# Shaping a minibinder against an HphI domain protein

The target is the type-2 restriction enzyme HphI domain protein from Lachnoanaerobaculum.

Target sequence: MDIDNGLLLCPNHDKAFDRGYISFDDNGLIIISDELDDTNRVFLNLRQDMSIKLTDGNREYLKYHRKNIMVINR

Starting binder: MSIFEAAEEGDVDALEDALEEYISENELSPLLDFLLENAADNLEEIRESDLSDEEREFALALLKAFIEYIKQQ

Backbone model:
Amino acid sequence: MDIDNGLLLCPNHDKAFDRGYISFDDNGLIIISDELDDTNRVFLNLRQDMSIKLTDGNREYLKYHRKNIMVINR
Amino acid sequence: MSIFEAAEEGDVDALEDALEEYISENELSPLLDFLLENAADNLEEIRESDLSDEEREFALALLKAFIEYIKQQ
Repeated sequence: MDIDNGLLLCPNHDKAFDRGYISFDDNGLIIISDELDDTNRVFLNLRQDMSIKLTDGNREYLKYHRKNIMVINR
Repeated sequence: MSIFEAAEEGDVDALEDALEEYISENELSPLLDFLLENAADNLEEIRESDLSDEEREFALALLKAFIEYIKQQ
């Protein structure tokens, strides 16, 4: 697992994060891309109540990730 | 062997082969490509994990449902 940003995720969720299908808000609560419907979320084992612990270091990276990496489709 | 036949028989290698063939034969959106790669990773984990028979059967049933979902896309 590549943890260049200092975030520790399970392997499946690490891929979803790298591909921009999930991110985390300023409270560390998961944000799931609108591209993933409810069925996809079940198969990816994603829940709306998932969270991570925030540090000063990962707050800035998560701001960048939400703005620049996360998938937002129209 | 079809994806459904492989899933019903619990033959993880046949199912992985069927998934790889499906990916190679179709032009897939980035999302669908990610979802199918994730399914293949889950199959590899099922093969490598020390699962009980019940846990293995449940995981395969979930993947069968996922493959049916993918087929409808």

Every structure and effect described here is predicted, and none comes from measurement.

## Helix 2 and its neighbors

The first trial is Leu31Asp/Leu62Phe. Binder Leu31, in helix 2, rests against target Tyr21, while Leu62, in helix 3, grazes target Phe43. The pair decreases the binder's predicted affinity, so the starting sequence remains the working design. The variant cannot be placed reliably. A charge beside the tyrosine ring may be costly, but either change could be responsible.

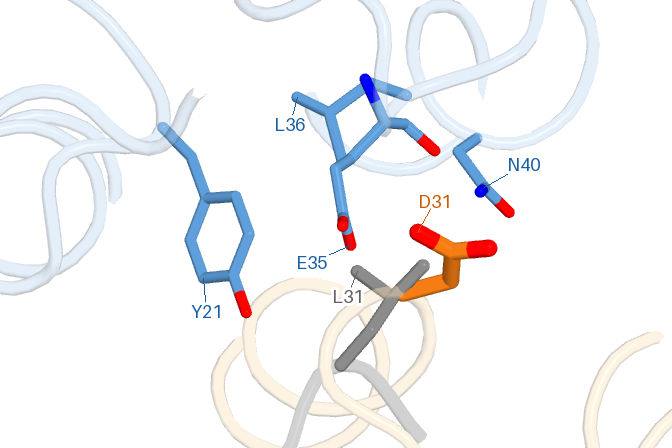
Leu31Asp, overlaid on the earlier pose, with the old side chain gray, the new one orange, and target Tyr21, Glu35, Leu36 and Asn40 blue. Here and below, any dashes link polar atoms that lie close in one sampled model; the text goes by what most predictions agree on, which may be fewer bonds.

Glu45Gln removes the charge from a helix 2 residue with no lasting target contact. The model predicts improved binding, and the change is kept. Gln45 lightly brushes target Pro11 and Asn12, contacts too faint to explain the gain well.

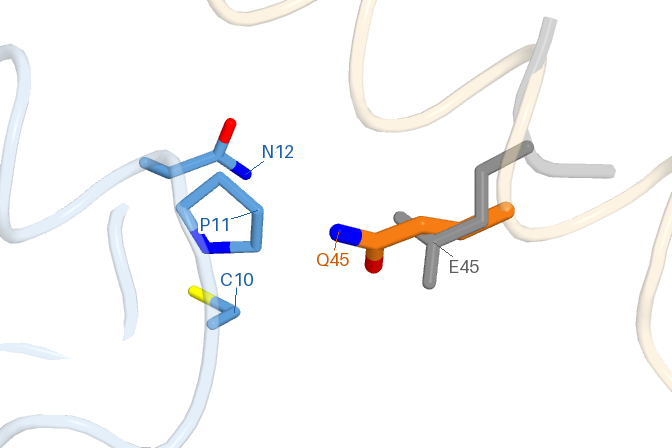
Glu45Gln with target Cys10, Pro11 and Asn12.

Pro30Val/Asn42Val replaces a proline that skims target Arg19 and Tyr21 and an asparagine that hydrogen-bonds to target Asn12. This binder is predicted to be far weaker than the working design and is dropped. No dependable pose emerges. Valine's side chain cannot form the hydrogen bond, which may matter, although the proline change could also contribute.

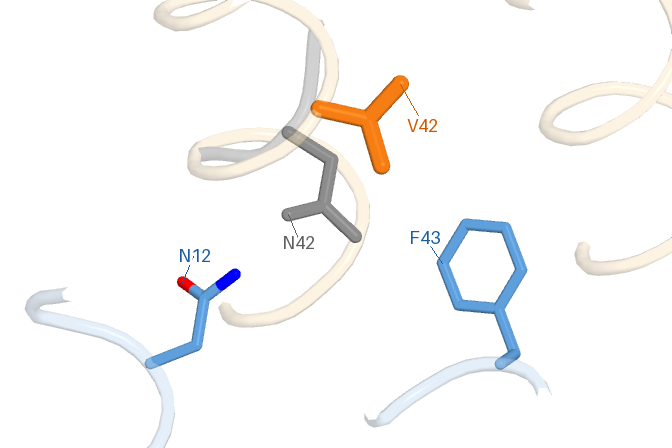
Asn42Val, overlaid on the earlier pose, with target Asn12 and Phe43.

Asn38Ser shortens a helix 2 residue that hydrogen-bonds to target Asn12 and lies against it and Leu44. The change appears inconsequential for predicted binding and is not adopted. Serine only grazes target Asn12, Lys15 and Leu44, suggesting that the asparagine's contacts bring little net benefit.

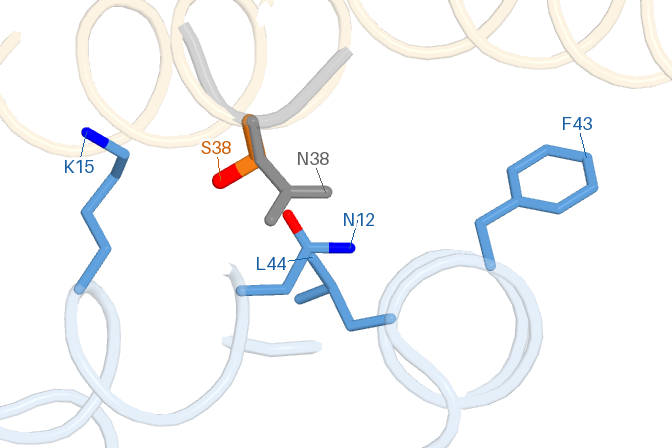
Asn38Ser with target Asn12, Lys15, Phe43 and Leu44.

Next comes Leu31Trp/Tyr69Ser. Binder Leu31 meets target Tyr21 through packing and a backbone hydrogen bond. Tyr69, in helix 3, hydrogen-bonds to target Asp37 and leans on it and Thr39. The computed verdict is strongly destabilizing for binding, and the pair is discarded. The new contacts are uncertain. Tryptophan may crowd its site, serine may be too short to replace tyrosine, or both.

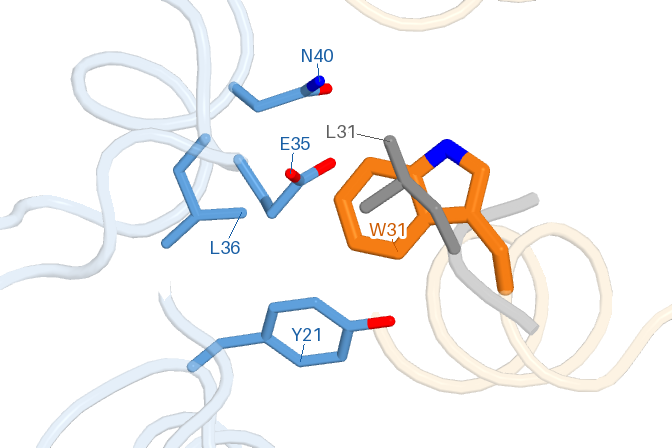
Leu31Trp with target Tyr21, Glu35, Leu36 and Asn40.

Leu35Ile/Glu37Asn alters a helix 2 leucine touching target Asn40 and a glutamate salt-bridged to target Lys15 and Arg19. Modeling suggests that the binder loses much affinity, so neither change is kept. The model finds no convincing placement. Asparagine lacks the charge for those bridges, and isoleucine branches close to the backbone, so both are plausible causes.

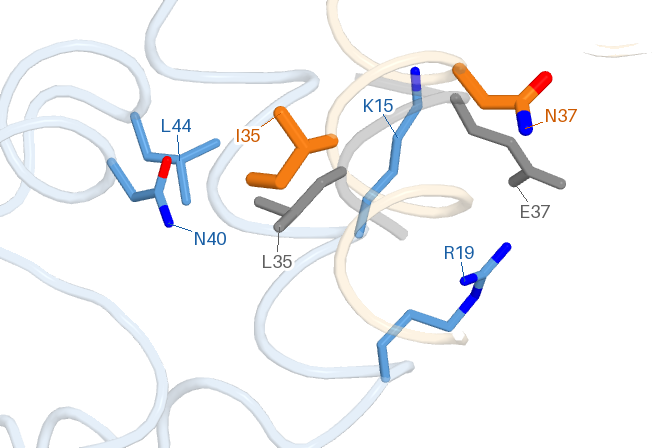
Leu35Ile/Glu37Asn with target Lys15, Arg19, Asn40 and Leu44.

## Around the target's Asp37 to Leu44 stretch

Tyr69Arg puts a flexible, positive side chain in place of the ring that contacts target Asp37 and Thr39. The change decreases predicted affinity and is set aside. Arginine touches and hydrogen-bonds to target Thr39 but does not pair with Asp37, despite their opposite charges. Tyrosine's rigid shape probably positions its hydrogen-bonding group better.

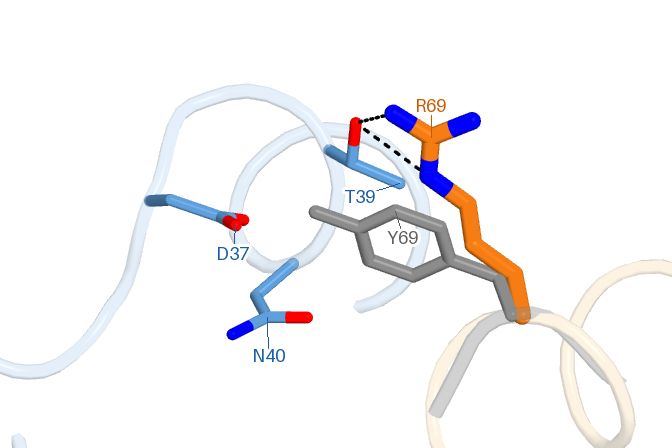
Tyr69Arg with target Asp37, Thr39 and Asn40.

Ile3Glu/Asn38Ser combines a change in a binder loop that makes no regular target contact with another replacement of the asparagine beside target Asn12 and Leu44. The model indicates improved binding, and both changes enter the working design. Ser38 skims target Lys15 and Leu44, and binder Glu37 settles against Lys15, as it does with Asn38Ser alone. Since that single change is neutral, Ile3Glu seems to make the difference, by itself or with the serine. The contacts do not show how.

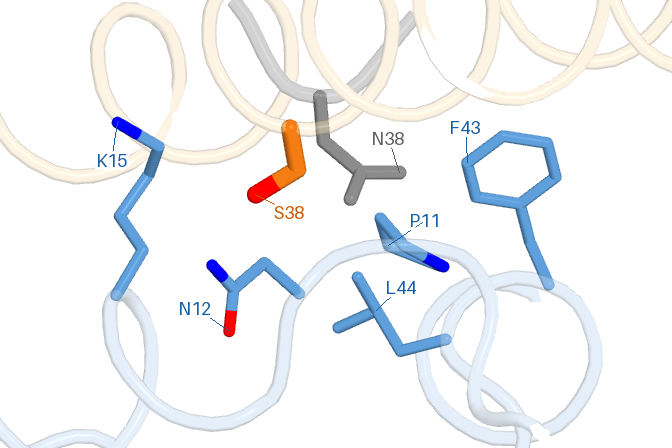
Asn38Ser with target Pro11, Asn12, Lys15, Phe43 and Leu44.

Leu63Met/Tyr69Met/Gln73Glu replaces a leucine resting on target Phe43 and two residues that hydrogen-bond to target Asp37. The resulting binder is predicted to be weaker than the working design, which stays as it is. Met63 still meets target Phe43, but Met69 keeps only the Thr39 contact. Glu73 hydrogen-bonds to target Asn40 while bringing a negative charge near Asp37. Lost hydrogen bonds and repulsion may both contribute.

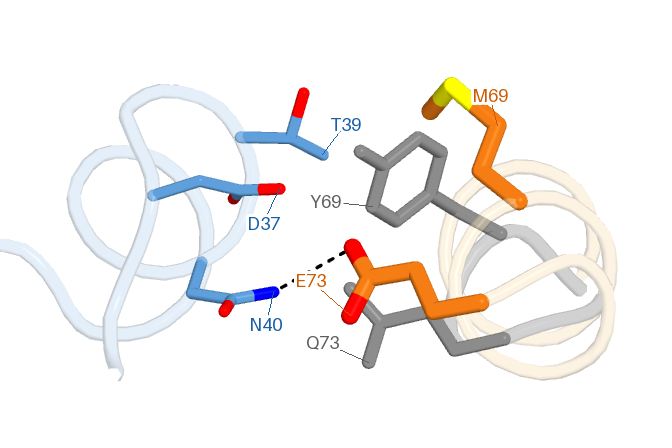
Tyr69Met/Gln73Glu with target Asp37, Thr39 and Asn40.

Phe66Val removes a helix 3 ring that lies against target Asn40 and Phe43. It appears detrimental to predicted binding and is not adopted. Valine still reaches Phe43, but the binder shifts. Its Leu35 moves from target Asn40 to Leu44, and its Tyr69 gains contacts with Asn40 and Phe43. Meanwhile, binder Asp33 loses its salt bridge to target Arg19, and binder Glu37 its packing against Lys15. In this sequence, the rearrangement seems to cost more than it returns.

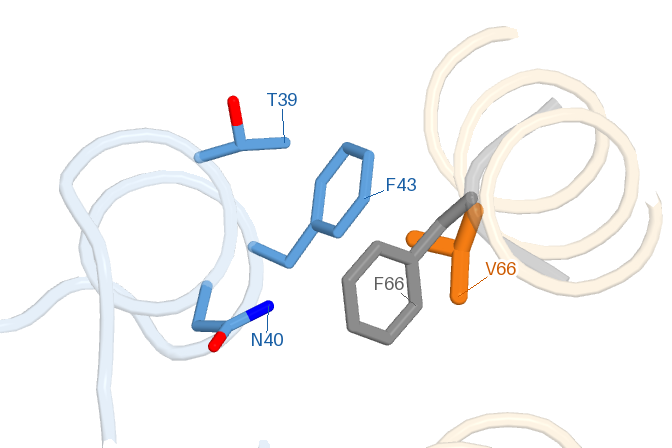
Phe66Val with target Thr39, Asn40 and Phe43.

## Across the face of helices 2 and 3

Phe34Met/Glu37Asp/Leu63Ala spans both helices. Binder Phe34 nestles among target Lys15, Ala16, Arg19, Tyr21 and Leu44, while Glu37 touches target Lys15 and Leu63 touches target Phe43. The prediction classes the set as destabilizing for binding, and it is dropped. Met34 no longer reaches target Lys15 or Ala16, and Ala63 loses contact altogether. Binder Asp37 forms salt bridges with target Lys15 and Arg19, and other contacts reshuffle, apparently without making up for the lost packing.

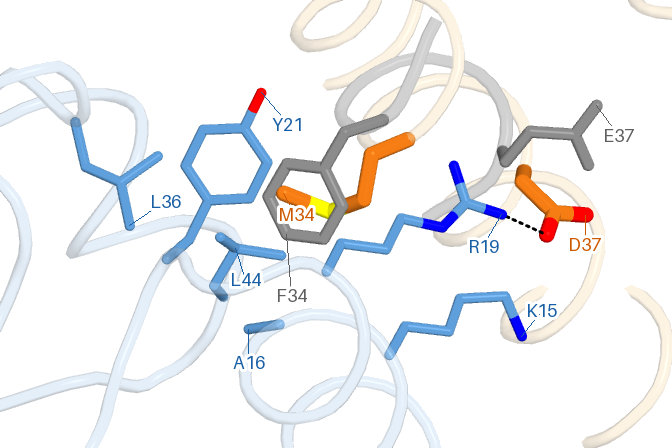
Phe34Met/Glu37Asp with target Lys15, Ala16, Arg19, Tyr21, Leu36 and Leu44.

Ile70Asn places an amide where a hydrophobic helix 3 residue just reaches target Asn40. Modeling suggests that the binder gains affinity, and the change is carried forward. Asn70 hydrogen-bonds to target Asn40, and binder Tyr69 now leans on that residue too. A polar partner probably suits the target's amide better than a loosely fitting hydrocarbon does.

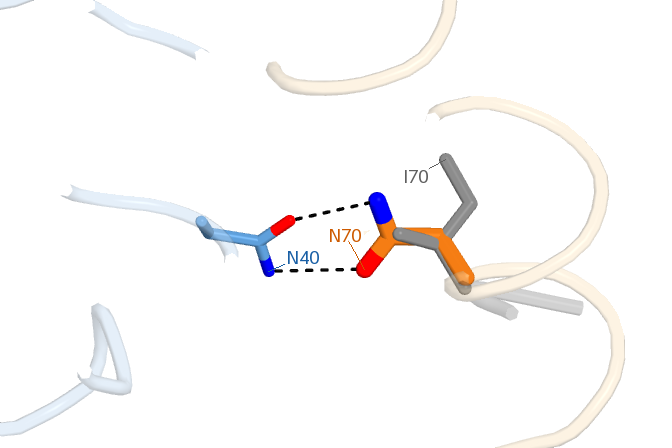
Ile70Asn with target Asn40.

Gln45Glu/Glu55Gln restores glutamate where binder Gln45 now rests on target Pro11, and neutralizes a helix 3 residue that grazes target Leu7. The pair leaves predicted affinity essentially unaltered and is not kept. Glu45 only brushes target Pro11, Gln55 has no lasting contact, and binder Tyr69 leaves target Asn40. Given the earlier gain from Gln45, the changes may offset each other, or position 45 may matter less in this sequence.

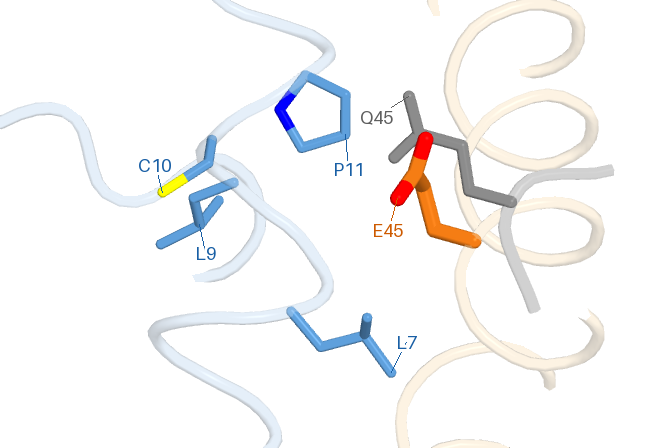
Gln45Glu with target Leu7, Leu9, Cys10 and Pro11.

Phe34Leu exchanges the ring among target Lys15, Ala16, Arg19, Tyr21 and Leu44 for a smaller hydrophobic group. The model predicts severely impaired binding, so phenylalanine stays. Leucine keeps all those partners except Leu44, and the binder moves. Its Leu35, Leu63 and Phe66 gain contacts, but Asn42 loses its hydrogen bond to target Asn12, Gln45 leaves target Pro11, and Tyr69 leaves target Asn40. The full ring likely sets the orientation on which these outlying contacts depend.

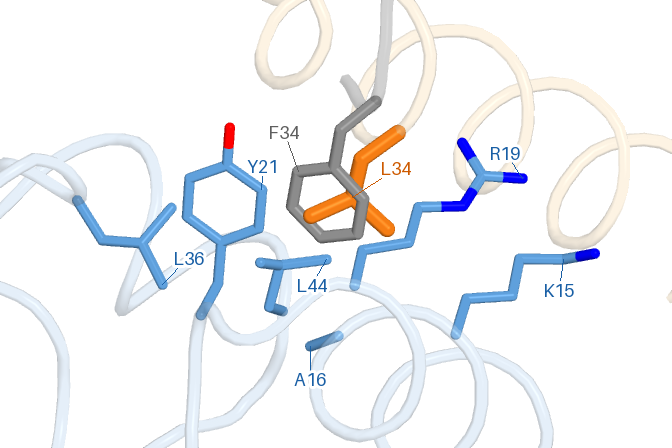
Phe34Leu with target Lys15, Ala16, Arg19, Tyr21, Leu36 and Leu44.

Ala7Val/Ser24Ala/Phe66Val changes a loop residue and a helix 1 residue, neither in regular contact with the target, along with the ring against target Phe43. This binder is predicted to be stronger than the working design and replaces it. Val66 keeps the Phe43 contact, and binder Leu35 and Ser38 join it there, while Val7 and Ala24 stay off the interface. Closer packing around target Phe43 may explain the gain. Because Phe66Val alone is unfavorable in the earlier design, its effect may depend on the companion changes or on Asn70, and no single change can take the credit.

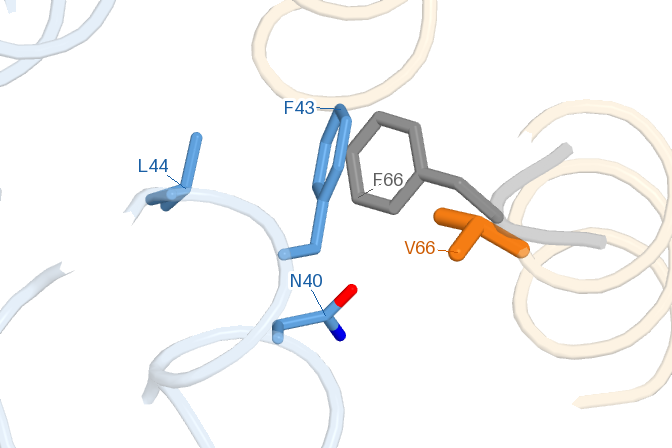
Phe66Val with target Asn40, Phe43 and Leu44.

Ala39Phe/Glu57Arg/Leu62Arg enlarges a helix 2 alanine that skims target Phe43 and puts arginines at two helix 3 positions with no persistent target contact. The set appears highly detrimental to predicted binding and is discarded. Phe39 grazes target Asn12, Arg62 hydrogen-bonds to the backbone of target Phe43, and Arg57 finds no target partner. The binder shifts, gaining a Glu37 salt bridge to target Arg19 and a Tyr69 contact with Phe43. However, its Leu35 and Ser38 leave target Phe43, and Leu35 also leaves Asn40. Added bulk may disrupt this packing, though the changes are not tested separately.

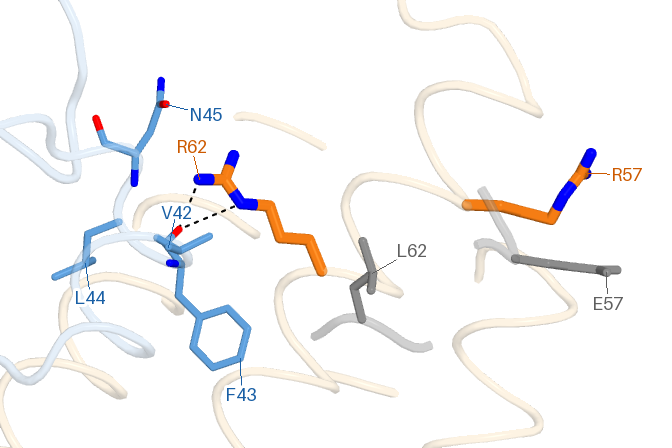
Glu57Arg/Leu62Arg with target Val42, Phe43, Leu44 and Asn45.

## The whole interface

The best design carries Ile3Glu/Ala7Val/Ser24Ala/Asn38Ser/Glu45Gln/Phe66Val/Ile70Asn. It is predicted to bind far better than the starting binder, and its interface is modeled with confidence.

Final binder: MSEFEAVEEGDVDALEDALEEYIAENELSPLLDFLLESAADNLEQIRESDLSDEEREFALALLKAVIEYNKQQ

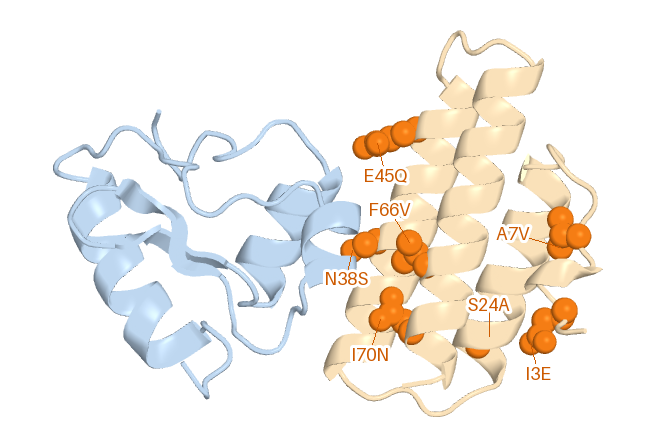
The final complex, with the target pale blue, the binder pale orange, and side chains that differ from the start as orange spheres.

On helix 2, the predictions favor an aromatic Phe34 that spans target Lys15, Ala16, Arg19, Tyr21 and Leu44. Beside it, binder Leu31 covers target Tyr21, and Leu35 meets target Asn40 and Phe43. The binder's acidic Asp33, Glu37 and Asp41 face target Lys15 and Arg19, while its neutral amides Asn42 and Gln45 meet target Asn12 and Pro11. Most of these supporting positions are never changed alone, so their requirements are less certain.

On helix 3, the predictions favor Tyr69 hydrogen-bonding to target Asp37 and Asn70 hydrogen-bonding to target Asn40. Hydrophobic side chains at binder positions 63 and 66 suit target Phe43, with a small Ser38 alongside, though the preferred size at 66 appears to depend on the rest of the sequence.

The predictions most clearly disfavor leucine at binder position 34 and arginine at 69. Combined changes also suggest caution with aspartate or tryptophan at 31, valine at 42, an acid near target Asp37, and added bulk at binder positions 39 and 62.